Designing a minibinder against FliK

The target is the flagellar hook-length control protein FliK from Bacillaceae, possibly a single domain of it. The site is a long exposed strand, a neighboring shorter strand and the loops around them. The binder has 79 residues. All structures and outcomes here are computed predictions, and none has been measured in an experiment.

Target sequence: MSCCPEPQIVTVTTCNTFNTDQAAGDTPPGPVLIFSQATGSPSGYVTLTNFNASGDDANVSTDSTGLNIIATANPDNSVTVYVESLQELYVFSSTTGIQVLGQVTVQAIQTSRP

Starting binder sequence: SAEVVRRSREFQEAVVRLNASASDEDALEVVRANARLAEAIQDSAGGRAILRRPEASIRREGGSMTVTLLNEFEFLRLN

Here is the predicted structure of the unmutated complex.
Amino acid sequence: MSCCPEPQIVTVTTCNTFNTDQAAGDTPPGPVLIFSQATGSPSGYVTLTNFNASGDDANVSTDSTGLNIIATANPDNSVTVYVESLQELYVFSSTTGIQVLGQVTVQAIQTSRP
Amino acid sequence: SAEVVRRSREFQEAVVRLNASASDEDALEVVRANARLAEAIQDSAGGRAILRRPEASIRREGGSMTVTLLNEFEFLRLN
């Protein structure tokens, strides 16, 4: 029975799993889109988890050609990075034809500022 | 992909509304917007992605709400 509203904290977590054997340089297209955010994207934390069943390292890039890699994880490992402007994330195997299975978890920090 | 951009904008707007209201109704709209975005991502892969059923949970603990969205993508091998 509060006469003042209490602050509320809302957390939205997106967990997108992947299973791919595509690598950078493959056509068309090697890195595969796994996350997208509209213009004015928030900052947030991105965690790449590469499952132990994977045959090679998994990579996350912010570009579709796999040049701007923000995270790389060996099988059975996780890497968390802070991203100032979440836009698109792409996932790919380090080696063409070698399957990687895992998940990309995004926790966006929503603000009212652009 | 224009559809991915459109659904991503809708998802972002739903999350902003939820952050302001913390209401169950807005949380459900975030879940629906995520499903549409995940489908757009699948469609942007030109038939090379399979989206398994999206799953979501909405949890309230004390004065906090957590929405967890799970999307399972399988990307098919070329040839």

At the start, the binder's second strand pairs with the target's long strand through backbone hydrogen bonds running from target I9 to N19. Its helices lie against target V10, V12, L33, Q37 and Q110. Every swap is in the binder, and each mutant is built on and compared with the running best.

Mutant 1 changes V to N at position 15, in the first helix, and L to H at position 70, in the second strand. The valine packs against target V12 and Q110, the leucine against target C15. The pair gives a predicted gain and becomes the running best. Binder N15 only grazes the valine's partners, H70 keeps the cysteine contact, and binder L37 and V67 gain packing on target S36 and V12. Polar side chains may suit these spots, though neither swap can be credited alone.

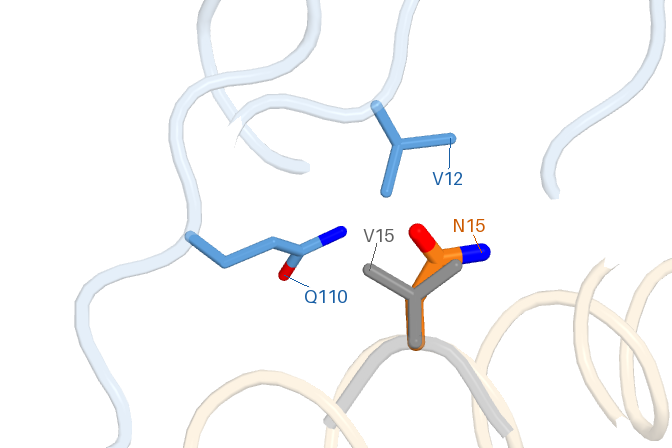
V to N at position 15 near target V12 and Q110, with the old side chain gray, the new one orange and target residues blue. These views use one predicted model apiece and draw its polar contacts as dashes; the text counts only contacts that most of the models share.

Mutant 2 changes V to I at position 67 and L to M at position 69. These strand residues bond to the backbone of target T11, T13 and C15, and the valine also touches target V12. The mutant is expected to be a weaker binder. All those contacts persist, so they do not explain the loss.

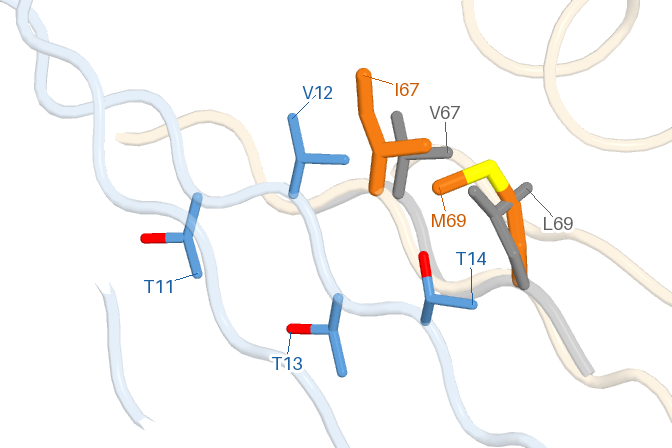
V to I at position 67 and L to M at position 69, beside target T11 to T14.

Mutant 3 combines N to V at position 15, which lightly touches target V12 and Q110, with L to I at position 69, paired with target T13 and C15. The result is a predicted loss. The valine regains its packing and the isoleucine keeps the backbone bonds, so closer contact at position 15 is apparently no guarantee of improvement.

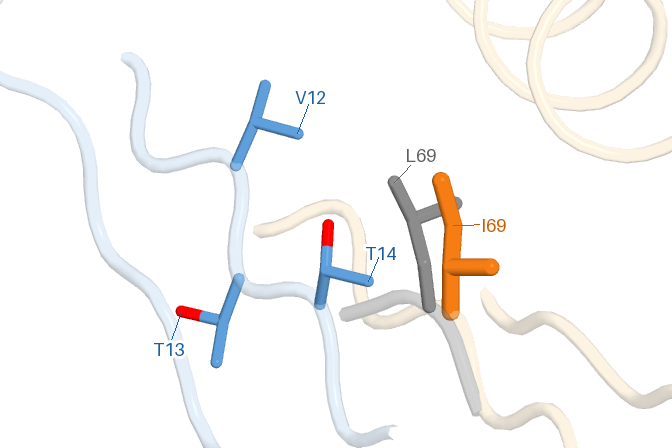
L to I at position 69, beside target V12, T13 and T14.

Mutant 4 pairs N to V at position 15 with V to A at position 16. Both old helix residues brush target Q110, and the asparagine also brushes target V12. These swaps are predicted to destabilize the complex. The new valine packs on target V12, the alanine makes no lasting contact, and binder L37 leaves target S36. Two losses sharing this valine suggest that asparagine fits better.

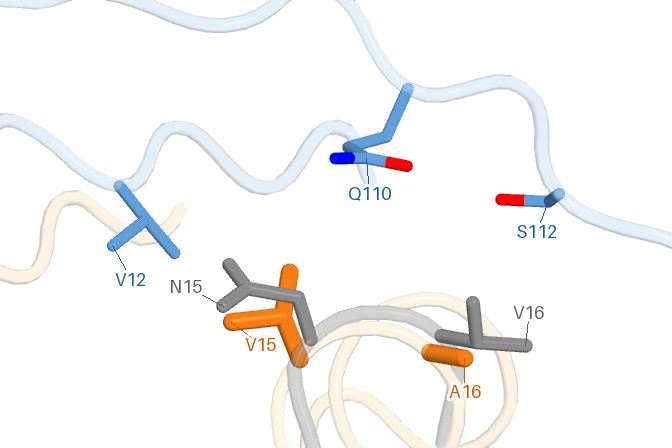
N to V at position 15 and V to A at position 16, near target V12, Q110 and S112.

Mutant 5 changes I to F at position 41, where the second helix rests on target L33 and F35. A large loss is predicted. The ring spreads across target L33 to S36, while binder L37 and V67 lose their packing on target S36 and V12. The bulkier side chain probably shifts the binder at the expense of other contacts.

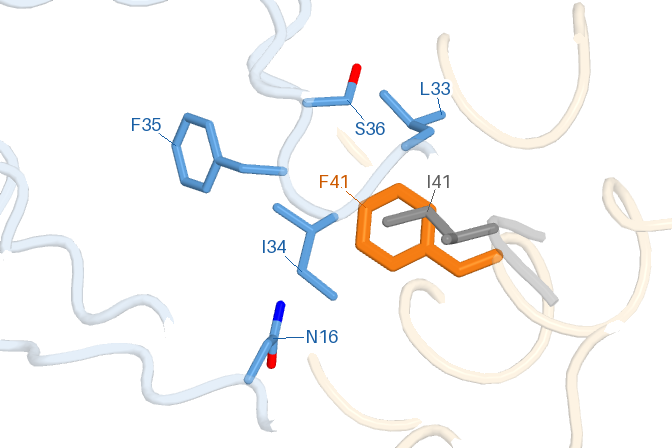
I to F at position 41, with target N16 and L33 to S36.

Mutant 6 changes V to I at position 67, H to S at position 70 and F to Y at position 75. The old side chains pack on target V12, on target C15, and on target T20, V32 and I34, respectively. The set is predicted to be very harmful. The isoleucine keeps its contacts, but the serine hardly reaches the cysteine. The tyrosine bonds to the backbone of target L33 and loses target I34, perhaps a poor trade on a largely nonpolar patch.

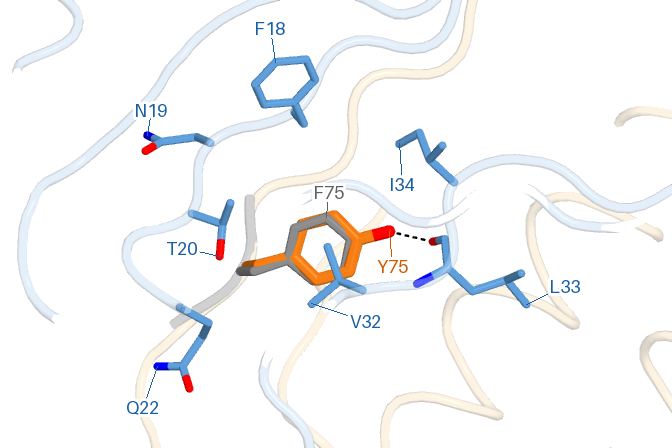
F to Y at position 75, with target T20, V32, L33 and I34.

Mutant 7 changes F to T at position 11, N to T at position 19 and F to I at position 73. Binder F11 skims target V12, T14 and Q37, and binder N19 touches target Q110. Binder F73 packs on target N16 and I34 while pairing with target T17 and N19. The predicted loss is large, and no reliable bound arrangement emerges. Removing two aromatic rings may cost too much nonpolar surface.

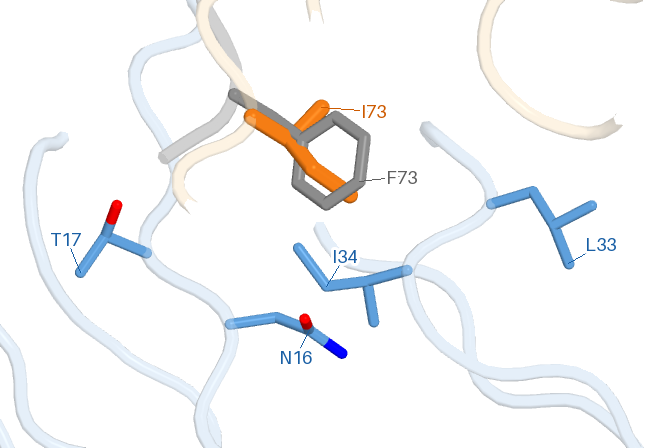
F to I at position 73, with target N16, T17, L33 and I34.

Mutant 8 changes L to Y at position 69, paired with target T13 and C15, and F to Y at position 73, lying on target N16 and I34. It is expected to be a much weaker binder, and its placement is too uncertain to read contacts from. A larger ring at 69 or a buried hydroxyl at 73 could be responsible.

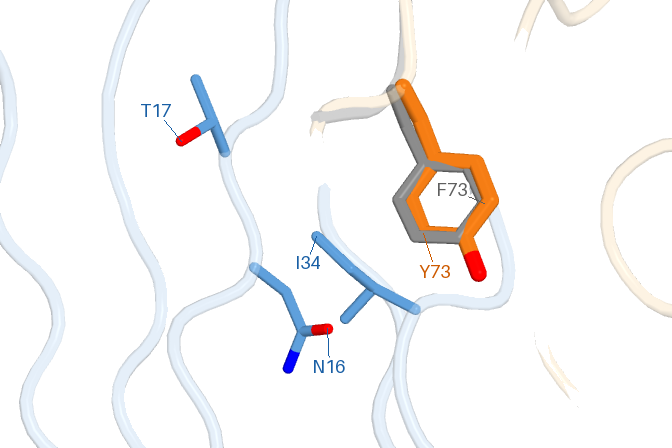
F to Y at position 73, with target N16, T17 and I34.

Mutant 9 changes R to T at position 48, G to Q at position 63 and E to D at position 74. The loop arginine touches target P29, the loop glycine grazes target P7 to I9, and the strand glutamate packs on target N19. The swaps are predicted to stabilize the complex, and all three are carried forward. The threonine and aspartate make little or no contact, while the glutamine restores the starting design's backbone bond to target I9. Being less flexible than glycine, it may steady this end of the pairing, although its share is not isolated.

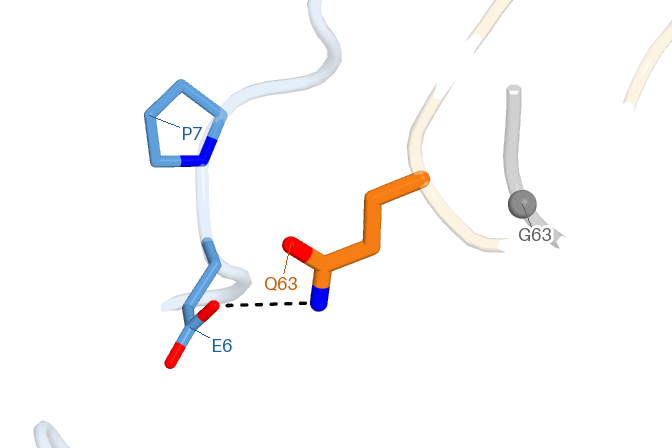
G to Q at position 63, near target E6 and P7.

Mutant 10 changes S to E at position 8, a helix residue hydrogen-bonded to target S36, and F to S at position 73, which covers target N16 and I34. The prediction is a large loss, with no dependable placement of the binder. Glutamate may crowd the helix contact, and serine cannot supply the ring's nonpolar surface.

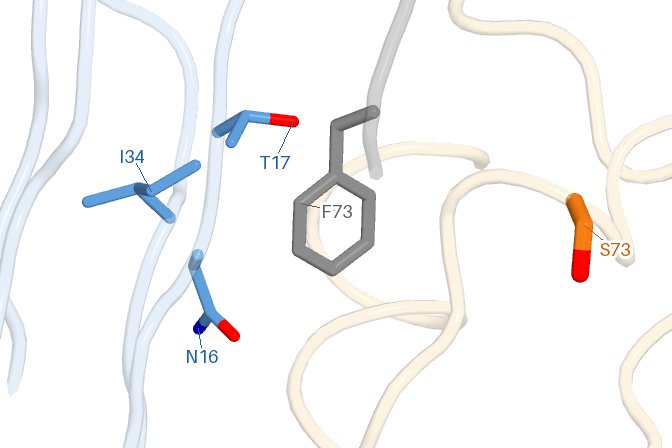
F to S at position 73, overlaid on the running best, with target N16, T17 and I34.

Mutant 11 changes N to V at position 15, loosely touching target V12, Q37 and Q110, and Q to G at position 63, bonded to target I9. These reversions are predicted to destabilize the complex strongly. The valine packs on target V12, but the glycine loses the backbone bond, and binder F11 leaves target Q37. This fits a preference for asparagine at 15 and a less flexible residue at 63.

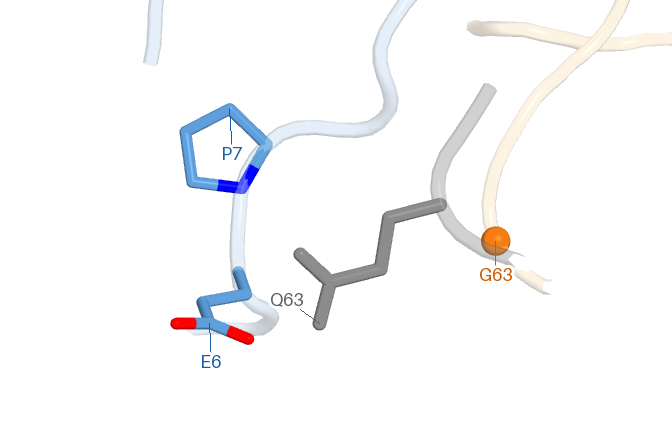
Q to G at position 63, near target E6 and P7.

Mutant 12 changes Q to H at position 12, S to Q at position 64 and N to F at position 71. The glutamine hydrogen-bonds to target Q37 and G40, the serine grazes target I9, and the asparagine bonds to target N16 alongside its strand pairing. A much weaker binder is expected. The histidine keeps the bond to target Q37, but the bonds to target G40 and N16 disappear, as does that between binder Q63 and target I9. These lost polar links plausibly contribute.

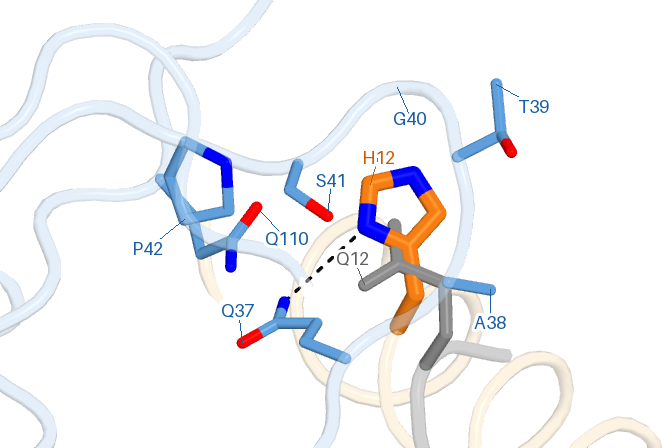
Q to H at position 12, with target Q37, G40, P42 and Q110.

Mutant 13 changes Q to F at position 63, F to V at position 75 and R to M at position 77. The glutamine pairs with target I9, the phenylalanine covers target T20, V32 and I34, and the loop arginine just reaches target D21. Together the swaps are predicted to be very harmful. Backbone pairing survives, and the methionine finds target Q22 and D26 to P28. The short valine, however, misses target I34, a loss that loop contacts may not offset.

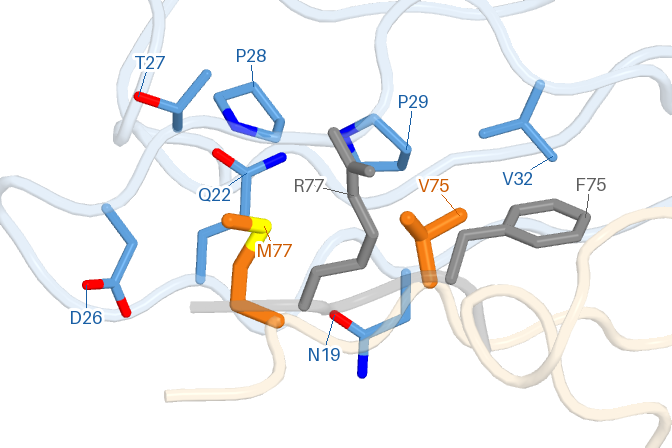
F to V at position 75 and R to M at position 77, with target Q22, D26 to P29 and V32.

Mutant 14 changes P to Q at position 54, a residue in the first strand with no lasting target contact. The swap is predicted to be helpful and joins the running best. The glutamine also stays clear of the target, yet binder Q12 gains a bond to target Q110, and binder I41 and V67 pack on target F35 and V12. Proline lacks a backbone amide hydrogen and fits strands poorly, so replacing it may improve the binder's own fold.

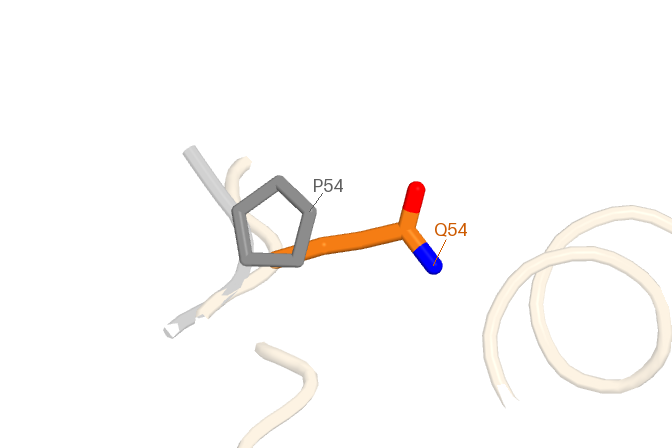
P to Q at position 54, with no target residue close enough to draw.

Mutant 15 changes F to L at position 11, where the helix packs on target Q37. This brings a large predicted loss. The leucine makes no stable contact, binder Q12 loses its packing on target Q37 and its bond to target Q110, and binder L37 leaves target S36. The ring probably both reaches the target and positions neighboring side chains.

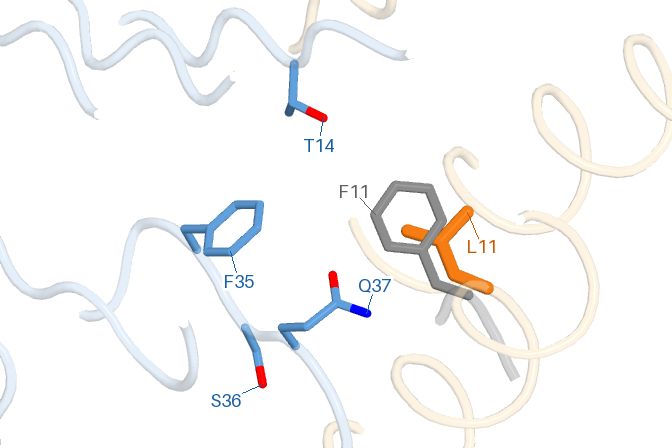
F to L at position 11, with target T14, F35, S36 and Q37.

Mutant 16 changes M to I at position 65, paired through its backbone with target I9 and T11. The swap is predicted to be harmless but no improvement, so methionine stays. Isoleucine keeps the pairing and adds packing on target V10, while binder L76 and R77 lose packing on target Q22 and D21. These changes may cancel.

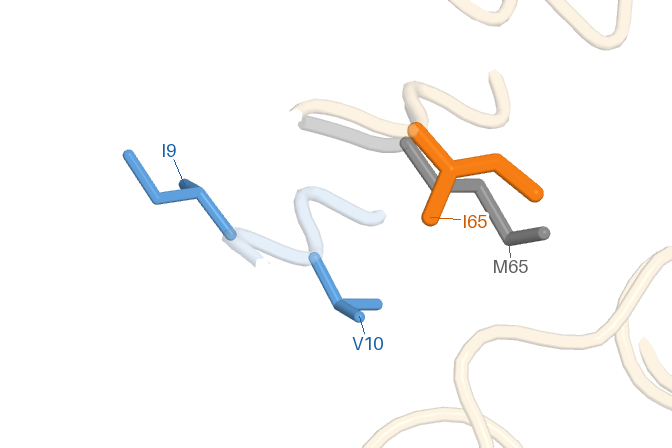
M to I at position 65, beside target I9 and V10.

Mutant 17 changes D to L at position 74, which brushes target N19, and F to M at position 75, which sits on target F18, T20, V32 and I34. The predicted loss is large. The leucine packs on target N19 and the methionine keeps all the ring's partners, though binder F11, L37 and L76 lose contacts. A flexible chain may fill the patch less well than a flat ring, but the leucine could also contribute.

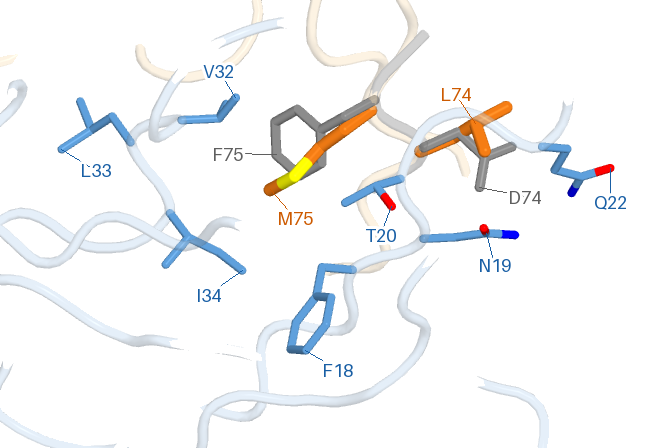
D to L at position 74 and F to M at position 75, with target F18 to T20, V32 and I34.

Mutant 18 changes Q to I at position 12, hydrogen-bonded to target Q37 and Q110, and V to F at position 67, packed on target V12. It is expected to be a far weaker binder, and the model cannot place it with confidence. Isoleucine cannot form the glutamine's side-chain bonds, and the ring may crowd the paired strands.

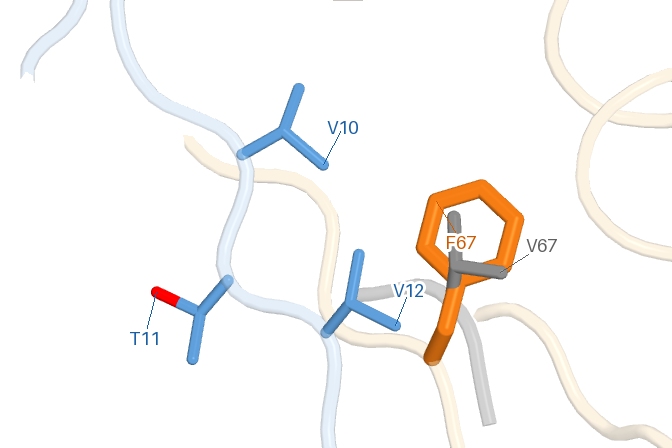
V to F at position 67, beside target V10, T11 and V12.

Mutant 19 changes S to N at position 8, F to A at position 75 and N to D at position 79. The serine nestles against target S36 to A38, the phenylalanine covers target F18, T20, V32 and I34, and the terminal asparagine skims target A24 and D26. A large loss is predicted, with no trustworthy bound structure. Stripping the ring from its patch is a likely contributor.

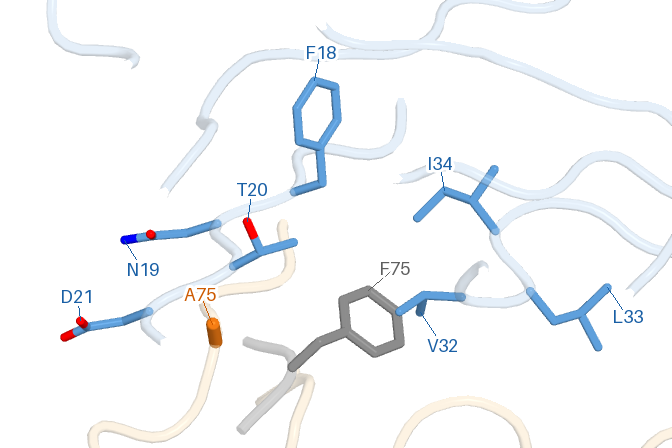
F to A at position 75, with target F18 to D21 and V32 to I34.

The overall best is mutant 14, expected to be a much stronger binder than the start, with a confidently modelled interface. It carries N15, T48, Q54, Q63, H70 and D74.

Final binder sequence: SAEVVRRSREFQEANVRLNASASDEDALEVVRANARLAEAIQDSAGGTAILRRQEASIRREGQSMTVTLHNEFDFLRLN

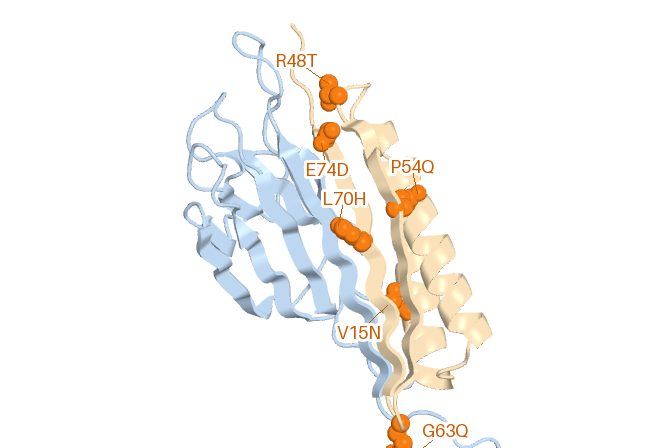
The final complex, with the target pale blue, the binder pale orange and side chains that differ from the start as orange spheres.

For this target, the predictions favor an unbroken backbone pairing between binder positions 63 to 75 and target I9 to D21. Binder V67 packs on target V12, N71 bonds to target N16, and F73 and F75 meet around target I34. Every replacement of either ring comes with a large predicted loss, though always alongside other swaps. Position 65 accepts methionine or isoleucine, while no alternative tried at 67 or 69 is part of a gain.

On the helices, the predictions favor a small serine at 8 against target S36 to A38, an aromatic ring at 11 against target Q37, and glutamine at 12 for bonds to target Q37 and Q110. Position 41 prefers isoleucine on target L33 and F35. The clearest things to avoid, each tested alone, are leucine at 11, phenylalanine at 41 and proline at 54. Valine at 15 and glycine at 63 also look unfavorable, on evidence from combined swaps. Extra contacts at one position do not by themselves bring a predicted gain.